The binder, an antibody Fv, covers a largely helical face of a response regulator from a Bacillota bacterium. This surface combines aromatic and aliphatic side chains with acidic groups and an adjoining loop.

Target sequence: MIRVLIADDYLPFRQVLKDFLETANPRLQVVVQASNGRDALNLLEKNPVDVALIDIRMPIMDGMELCRLIRKGWGQHIGIITYTGLNSPRLTAQALQTGADLHFVKPFELFALQSAVIKLGDSSKVAAVSVG

Starting heavy (HC) and light (LC) variable domains: VH: QVQLQQSDAELVKPGASVKISCKASGYTFTEYNMHWAKQKPEQGLEWIGYINALSGSTKYNEKFKGKATLTADKSSSTAYMQLNSLTSEDSAVYFCKRFDEPHWGQGTTLTVSS VL: DIQMTQSPASLSVSVGETVTITCRASENILNAIAWYQQKQGKSPQLLVYAASKLADGVPSRFSGSGSGTQYSLKINSLQSEDFGSYYCQHYLLTPYTFGGGTRLEIK

Here is the predicted structure of the unmutated complex.
Amino acid sequence: MIRVLIADDYLPFRQVLKDFLETANPRLQVVVQASNGRDALNLLEKNPVDVALIDIRMPIMDGMELCRLIRKGWGQHIGIITYTGLNSPRLTAQALQTGADLHFVKPFELFALQSAVIKLGDSSKVAAVSVG
Amino acid sequence: QVQLQQSDAELVKPGASVKISCKASGYTFTEYNMHWAKQKPEQGLEWIGYINALSGSTKYNEKFKGKATLTADKSSSTAYMQLNSLTSEDSAVYFCKRFDEPHWGQGTTLTVSS
Amino acid sequence: DIQMTQSPASLSVSVGETVTITCRASENILNAIAWYQQKQGKSPQLLVYAASKLADGVPSRFSGSGSGTQYSLKINSLQSEDFGSYYCQHYLLTPYTFGGGTRLEIK
């Protein structure tokens, strides 16, 4: 069982991701959801998570800061996938430098996301790769 | 090779129940969700729901809640669909289908006739 | 529920022609769409997924395209084995509804 966190302030897309991931593969379970980085951190302290899906643009604490704090608190024990709607090579590079293992730009293929979640959940540390 | 072998065609009376089986081989049964679909002549395909072959949890199309019950037996790598309170509207071909890298069963024809 | 409107319902065409089948989703499905071929008496077979990706072993004369709410399956230089029924299905949010189908006939 691969335990997933989704941190994204846009509920309709969060619902799409949860529904797809759990429908696509029986090993995936979305165990926590958060609408901002602060709530995500609080939930991570109470709930074991193997992979975090993080929208870069969130209120209160954005996804870059969340990514940095996850690496500080959990090291490489949590796989990190960041994503955004803004296609910017600079933003992609920043996410990877901040500690994301992978970065996706919308619109991205849902099966590609699922494959990335499984890969990070099954193996410890996967080399950071941007997927667009 | 991946194969989904469904049980034989059924001829049943209205009001009865039927249990259609789908035996999986050629892959690890618990690594893929099992979906079910209904196909009537001259009507297309309808998605019924799925079962998580690892946990046993299910999700149904609202149209089939109460009509269909999905189960799975991990030890025999077999998924089941039970259809209750059968009417002529349930006469159709029923398919099991592996989600992701999909493979379909050969179909099970159900005929509900008095 | 997301509805899939597939057209045309049937086509009568000759070998060698080019065919386009369309599906319109009632809302953006983010390319989460598959296309299936079903020959009479057989189960459906995957042709295309993720709007444009060919399944393994599918001839290159098949192609998928589209985005948002508008999607198409194209068959170039139609062969005799291509006659049958075609269905689209979205897989964005359950229920994973199918299009109404397209029957592709010789003539």

Numbering runs sequentially along each chain, and residues without an HC or LC label are the target's. All structures and binding effects here are computed estimates that experiments would have to confirm. Each step alters the parent sequence, the best design up to that point.

## Step 1: HC 100

Q: HC D100, in CDR-H3, rests against F111 and hydrogen-bonds to Q114. Does HC D100→S leave binding unchanged?

A: No, predicted binding goes up, and the swap joins the parent sequence. Serine gives up those contacts and hydrogen-bonds to the backbone of A24. A small, neutral side chain probably sits more easily than a carboxylate beside this nonpolar patch.

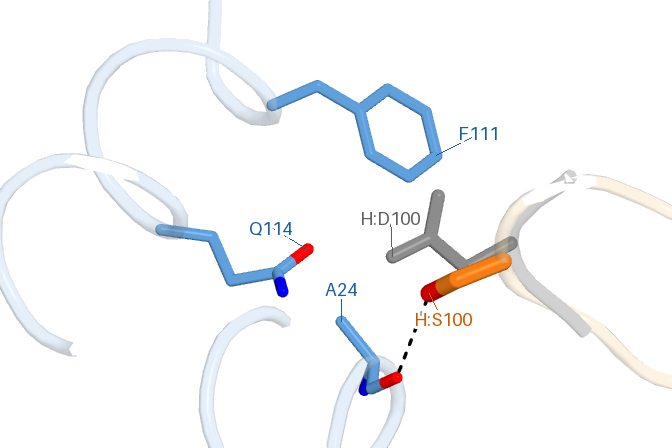
HC D100→S with A24, F111 and Q114; close-ups show the old side chain in gray, the new in orange and target residues in blue. Each close-up shows one of several predicted models, with close polar atoms joined by dashes; the text counts only contacts that most of the models share.

## Step 2: HC 31

Q: HC E31, in CDR-H1, only grazes N25 and P26. Is binding preserved in the HC E31→M variant?

A: No, it is predicted to fall. Methionine lies against R27, while HC L54 loses contact with P26. Removing a negative charge near an arginine may cost more than the new contact returns.

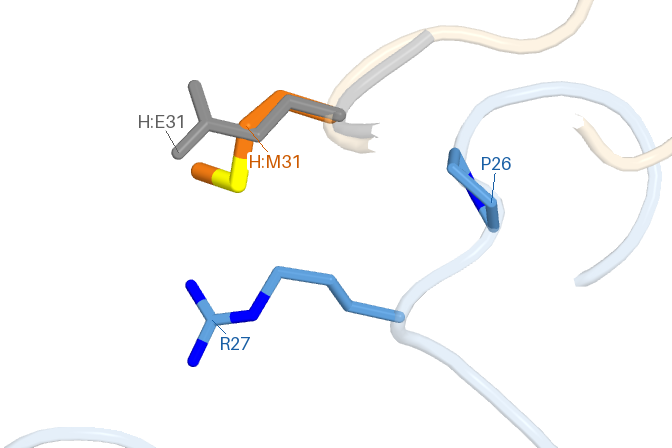
HC E31→M with P26 and R27.

## Step 3: HC 33 and LC 91

Q: HC N33, in CDR-H1, hydrogen-bonds to the backbone of E22 and T23 and touches P26. LC Y91, in CDR-L3, lies against F20 and F111. Could HC N33→Y with LC Y91→I give a tighter hold?

A: No, the predicted hold is far looser. The binder cannot be placed reliably, so its new contacts are unknown. Backbone hydrogen bonds and aromatic packing are both at risk, and this step cannot divide the blame.

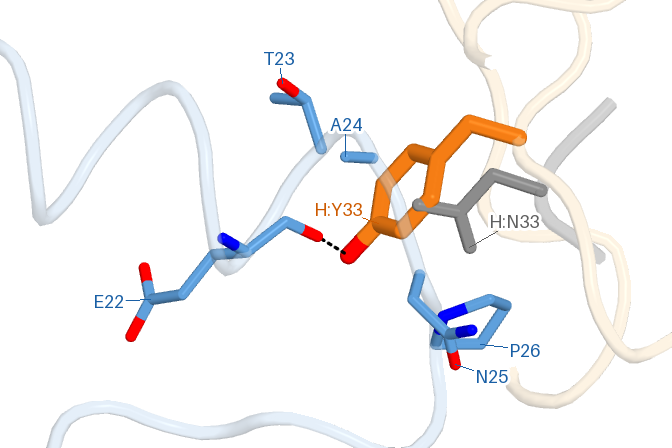
HC N33→Y with E22, T23, A24, N25 and P26.

## Step 4: HC 99

Q: HC F99, in CDR-H3, nestles among F20, A24 and F111. Gain, loss or no change from HC F99→Y?

A: A predicted loss. Tyrosine touches T23 and A24 but neither phenylalanine. HC S100 reaches F111 yet loses its bond to A24, and HC L54 leaves P26. The added hydroxyl probably fits poorly in this greasy spot and displaces the ring.

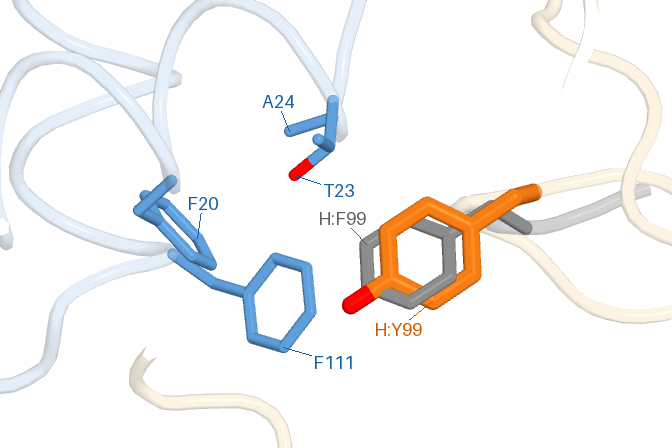
HC F99→Y with F20, T23, A24 and F111.

## Step 5: HC 50 and LC 92

Q: HC Y50, in CDR-H2, leans on T23, and LC L92, in CDR-L3, on V16. Does HC Y50→R with LC L92→Q leave binding unchanged?

A: No, computed binding drops sharply, and no dependable arrangement of the complex emerges. Both swaps put more polar groups where side chains were packing, which may be the trouble, but either could be responsible.

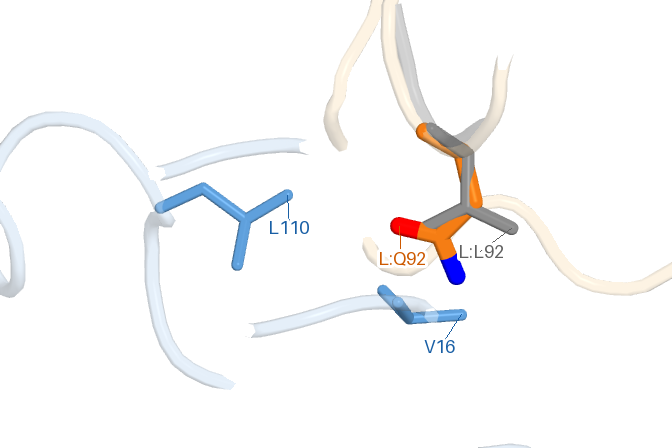
LC L92→Q with V16 and L110.

## Step 6: HC 33 and LC 94

Q: HC N33 bonds to the E22 and T23 backbone beside P26. LC T94, in CDR-L3, touches D19 and hydrogen-bonds to it through both backbone and side chain. Is binding preserved with HC N33→F and LC T94→A?

A: No, it is predicted to be greatly reduced, with the binder's position uncertain. Neither new side chain can form hydrogen bonds, a plausible cause, though their separate effects are unknown.

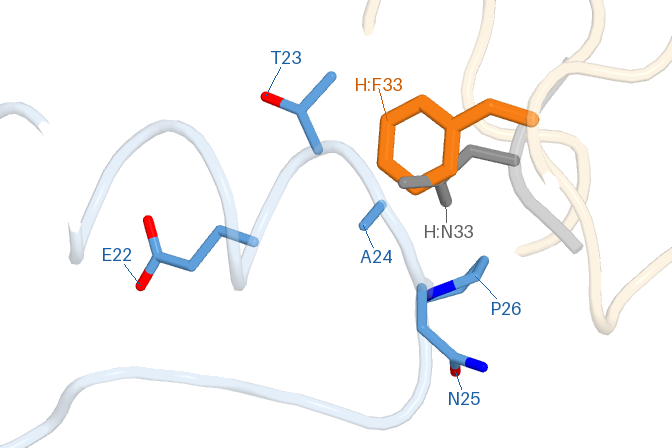
HC N33→F with E22, T23, A24, N25 and P26.

## Step 7: LC 30

Q: LC L30, in CDR-L1, sits against F13. Could LC L30→F give the binder a tighter hold?

A: No, a looser hold is expected. Two phenyl rings can pair well, but the modelled complex is too uncertain to show such pairing. The larger, stiffer side chain may not fit where leucine does.

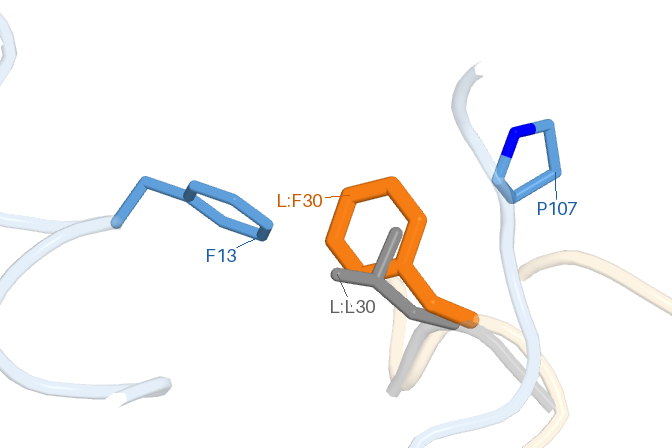
LC L30→F with F13 and P107.

## Step 8: LC 91

Q: The ring of LC Y91 contacts both F20 and F111. Gain, loss or no change from LC Y91→G?

A: A large predicted loss, with no trustworthy placement of the binder. Glycine removes the whole side chain, probably leaving a gap against the phenylalanines and loosening CDR-L3. This agrees with step 3, where the ring is also missing.

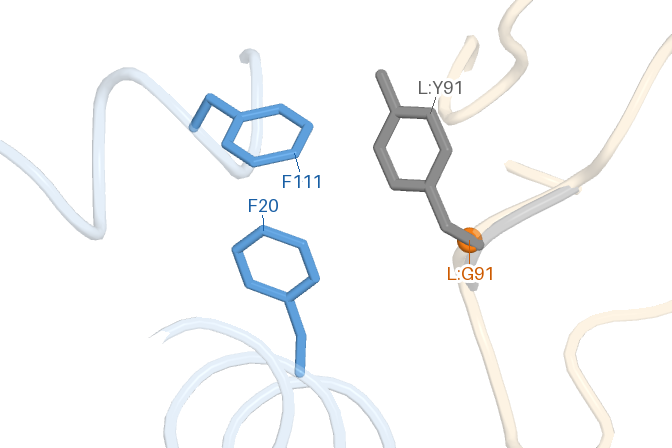
LC Y91→G with F20 and F111, the variant laid onto the earlier design's pose.

## Step 9: HC 50

Q: HC Y50 rests on T23. Does HC Y50→W leave binding unchanged?

A: No, modelled binding goes down, and the new contacts cannot be read reliably. Tryptophan is aromatic too, so a ring alone seems insufficient. Tyrosine's size or its hydroxyl, which bonds to T23 in the starting design, may matter.

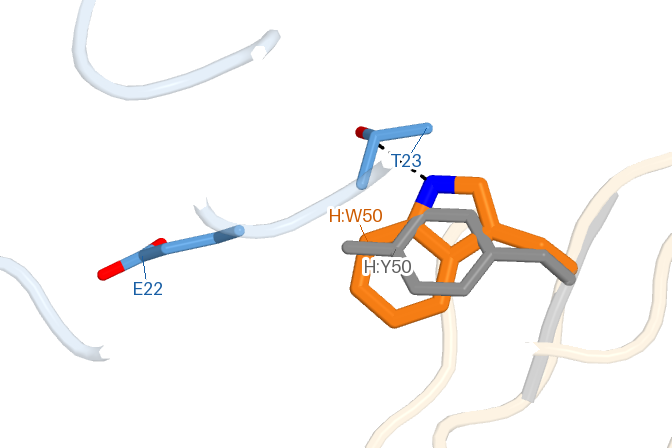
HC Y50→W with E22 and T23.

## Step 10: HC 99

Q: HC F99 contacts F20, A24 and F111. Is binding preserved in the HC F99→L variant?

A: Yes, it is predicted to be essentially preserved, and the parent sequence stands. Leucine keeps A24 and F111 but misses F20. HC L54 also leaves P26, and LC K53 no longer presses against E109. Taken with step 4, this suggests that a nonpolar side chain reaching F111 matters more than aromaticity.

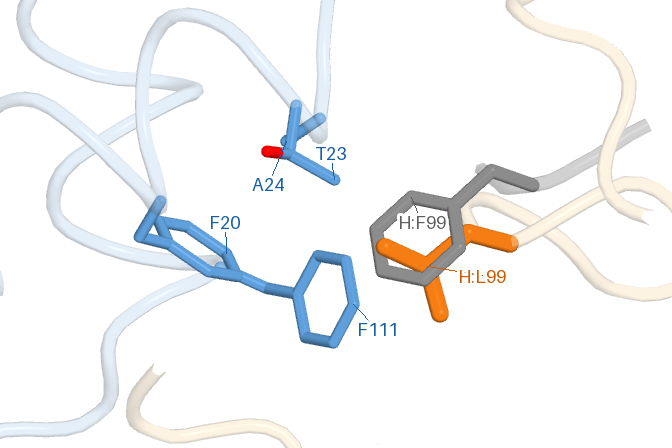
HC F99→L with F20, T23, A24 and F111.

## Step 11: LC 96

Q: LC Y96, in CDR-L3, lies against T23. Could LC Y96→I give a tighter hold?

A: No, the computed hold stays similar, so the swap is not kept. Isoleucine only brushes T23, while HC F99 gains contact with it, perhaps making up for the missing ring.

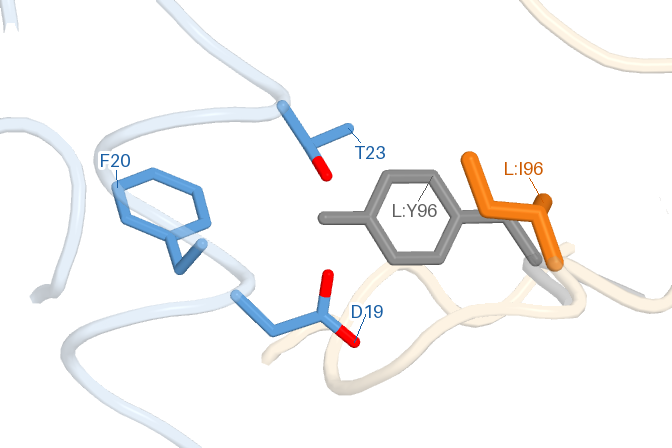
LC Y96→I with D19, F20 and T23.

## Step 12: HC 33

Q: HC N33 touches P26 and bonds to the backbone of E22 and T23. Gain, loss or no change from HC N33→Y alone?

A: A large predicted loss, and the binder's placement is unresolved. This swap is thus damaging without its partner from step 3. Both aromatic replacements tried here probably crowd the end of the target helix and forfeit the bonds that the compact amide makes.

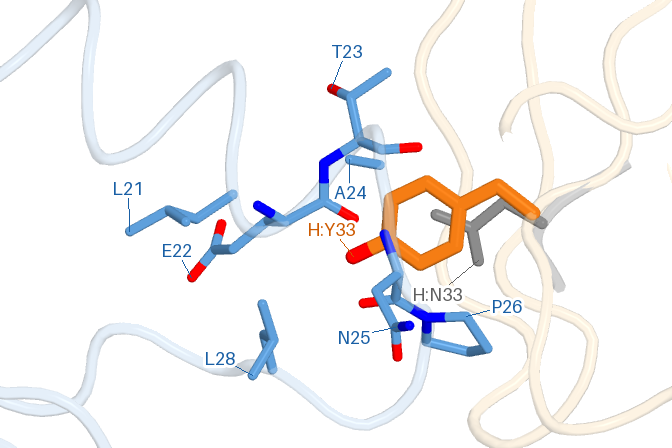
HC N33→Y with L21, E22, T23, A24, N25, P26 and L28, the variant laid onto the earlier design's pose.

## Step 13: LC 96

Q: LC Y96 still meets T23. Does LC Y96→Q leave binding unchanged?

A: No, predicted binding rises greatly, and the swap enters the parent sequence. Glutamine itself hardly reaches T23. HC F99 trades F20 for T23, HC S100 settles against A24 and F111, and LC K53 eases away from E109.

Removing the ring may let CDR-H3 reseat, but isoleucine removes it too, without benefit. Glutamine's polarity or flexibility may be the difference; its own contacts do not explain the gain.

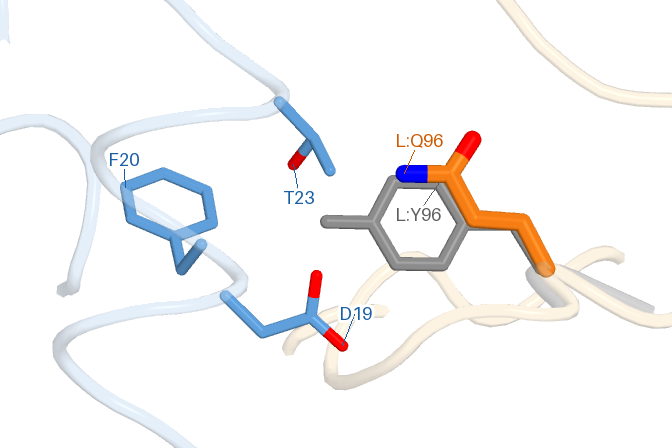
LC Y96→Q with D19, F20 and T23.

## Step 14: HC 101

Q: HC E101, in CDR-H3, has no lasting contact with the target. Is binding preserved in the HC E101→D variant?

A: No, it is expected to weaken. Aspartate makes no lasting contact either, but HC S100 loses A24 and F111, framework residue LC Y49 loses F111, and HC F99 returns to F20. The shorter side chain seems to act indirectly, shifting the loop.

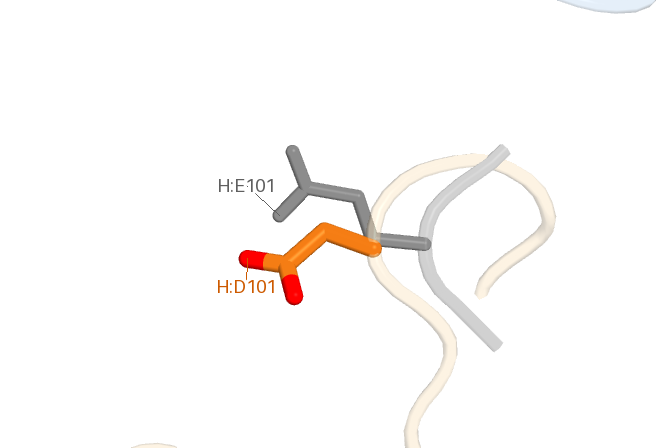
HC E101→D, with no target residue close enough to be drawn.

## Step 15: HC 53 and LC 93

Q: HC A53, in CDR-H2, makes no steady target contact, while LC L93, in CDR-L3, touches V16 and D19. Could HC A53→L with LC L93→I give a tighter hold?

A: Yes, a tighter hold is predicted, and both swaps are carried forward. HC L53 remains off the target and LC I93 keeps the same partners, so the contacts offer no explanation. Either could subtly steady its loop, and neither can be credited alone.

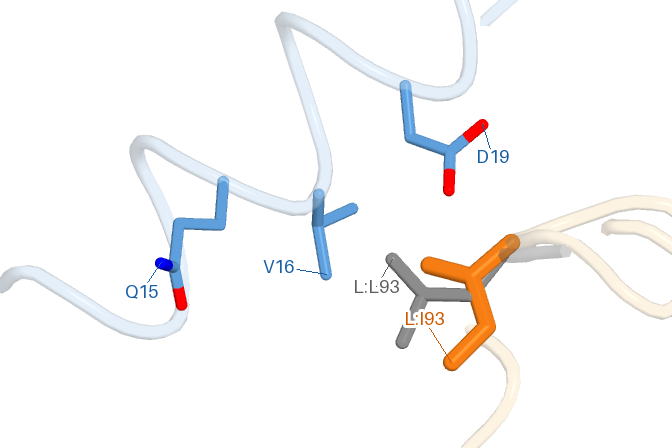
LC L93→I with Q15, V16 and D19.

## Step 16: HC 100 and LC 96

Q: HC S100 lies against A24 and F111, and LC Q96 skims T23. Gain, loss or no change from HC S100→D with LC Q96→Y?

A: A large predicted loss, with the complex poorly defined. Restoring these starting residues undoes steps 1 and 13 together, probably returning charge and bulk where they hinder CDR-H3. The parent sequence stays.

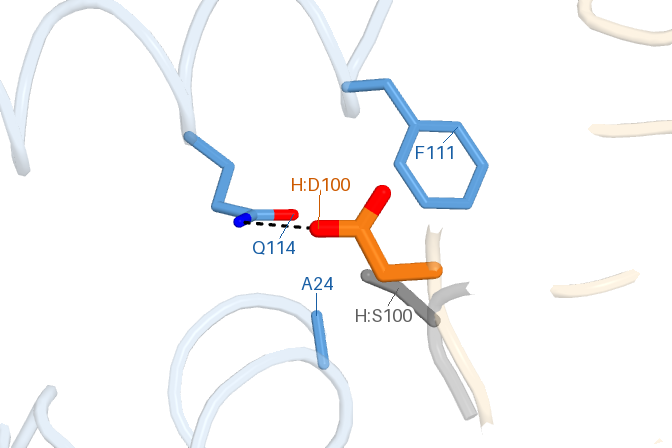
HC S100→D with A24, F111 and Q114.

## What the target wants

The best design comes from step 15 and carries HC A53→L, HC D100→S, LC L93→I and LC Y96→Q. Its interface is modelled with confidence, and it is predicted to bind far better than the start.

Final sequence: VH: QVQLQQSDAELVKPGASVKISCKASGYTFTEYNMHWAKQKPEQGLEWIGYINLLSGSTKYNEKFKGKATLTADKSSSTAYMQLNSLTSEDSAVYFCKRFSEPHWGQGTTLTVSS VL: DIQMTQSPASLSVSVGETVTITCRASENILNAIAWYQQKQGKSPQLLVYAASKLADGVPSRFSGSGSGTQYSLKINSLQSEDFGSYYCQHYLITPQTFGGGTRLEIK

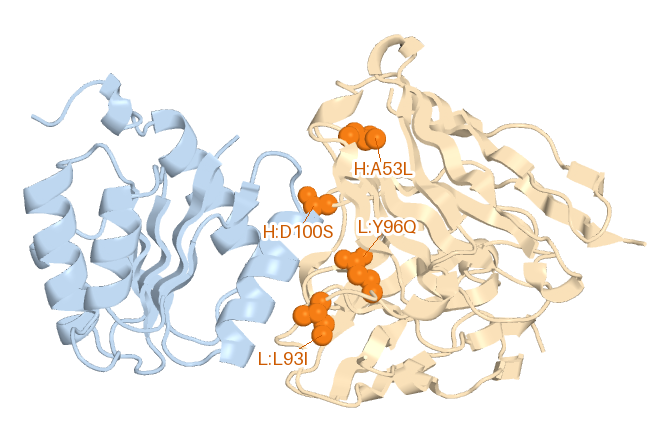
The whole final complex, with the target in pale blue, the binder in pale orange and side chains that differ from the start as orange spheres.

The predictions favor nonpolar cover for the patch formed by F20, A24 and F111: tyrosine at LC 91 and phenylalanine or leucine at HC 99, with a small, neutral serine at HC 100. They also favor glutamine at LC 96 and glutamate at HC 101, which seem to help by positioning that cover.

Along the helix, the preferred design has aliphatic side chains at LC 30, 92 and 93 facing F13 and V16, and HC Y50 on T23. The compact amide of HC N33 bonds to the E22 and T23 backbone, while HC N52 and HC L54 meet P26. LC T94 hydrogen-bonds to D19, and salt bridges join HC K59 to D19 and LC K53 to E109, although none of these polar links is tested alone.

The predictions argue against aromatic rings at HC 33, larger side chains at HC 50 or LC 30, a hydroxyl at HC 99, methionine at HC 31, aspartate at HC 100 or 101, and stripping the side chain from LC 91.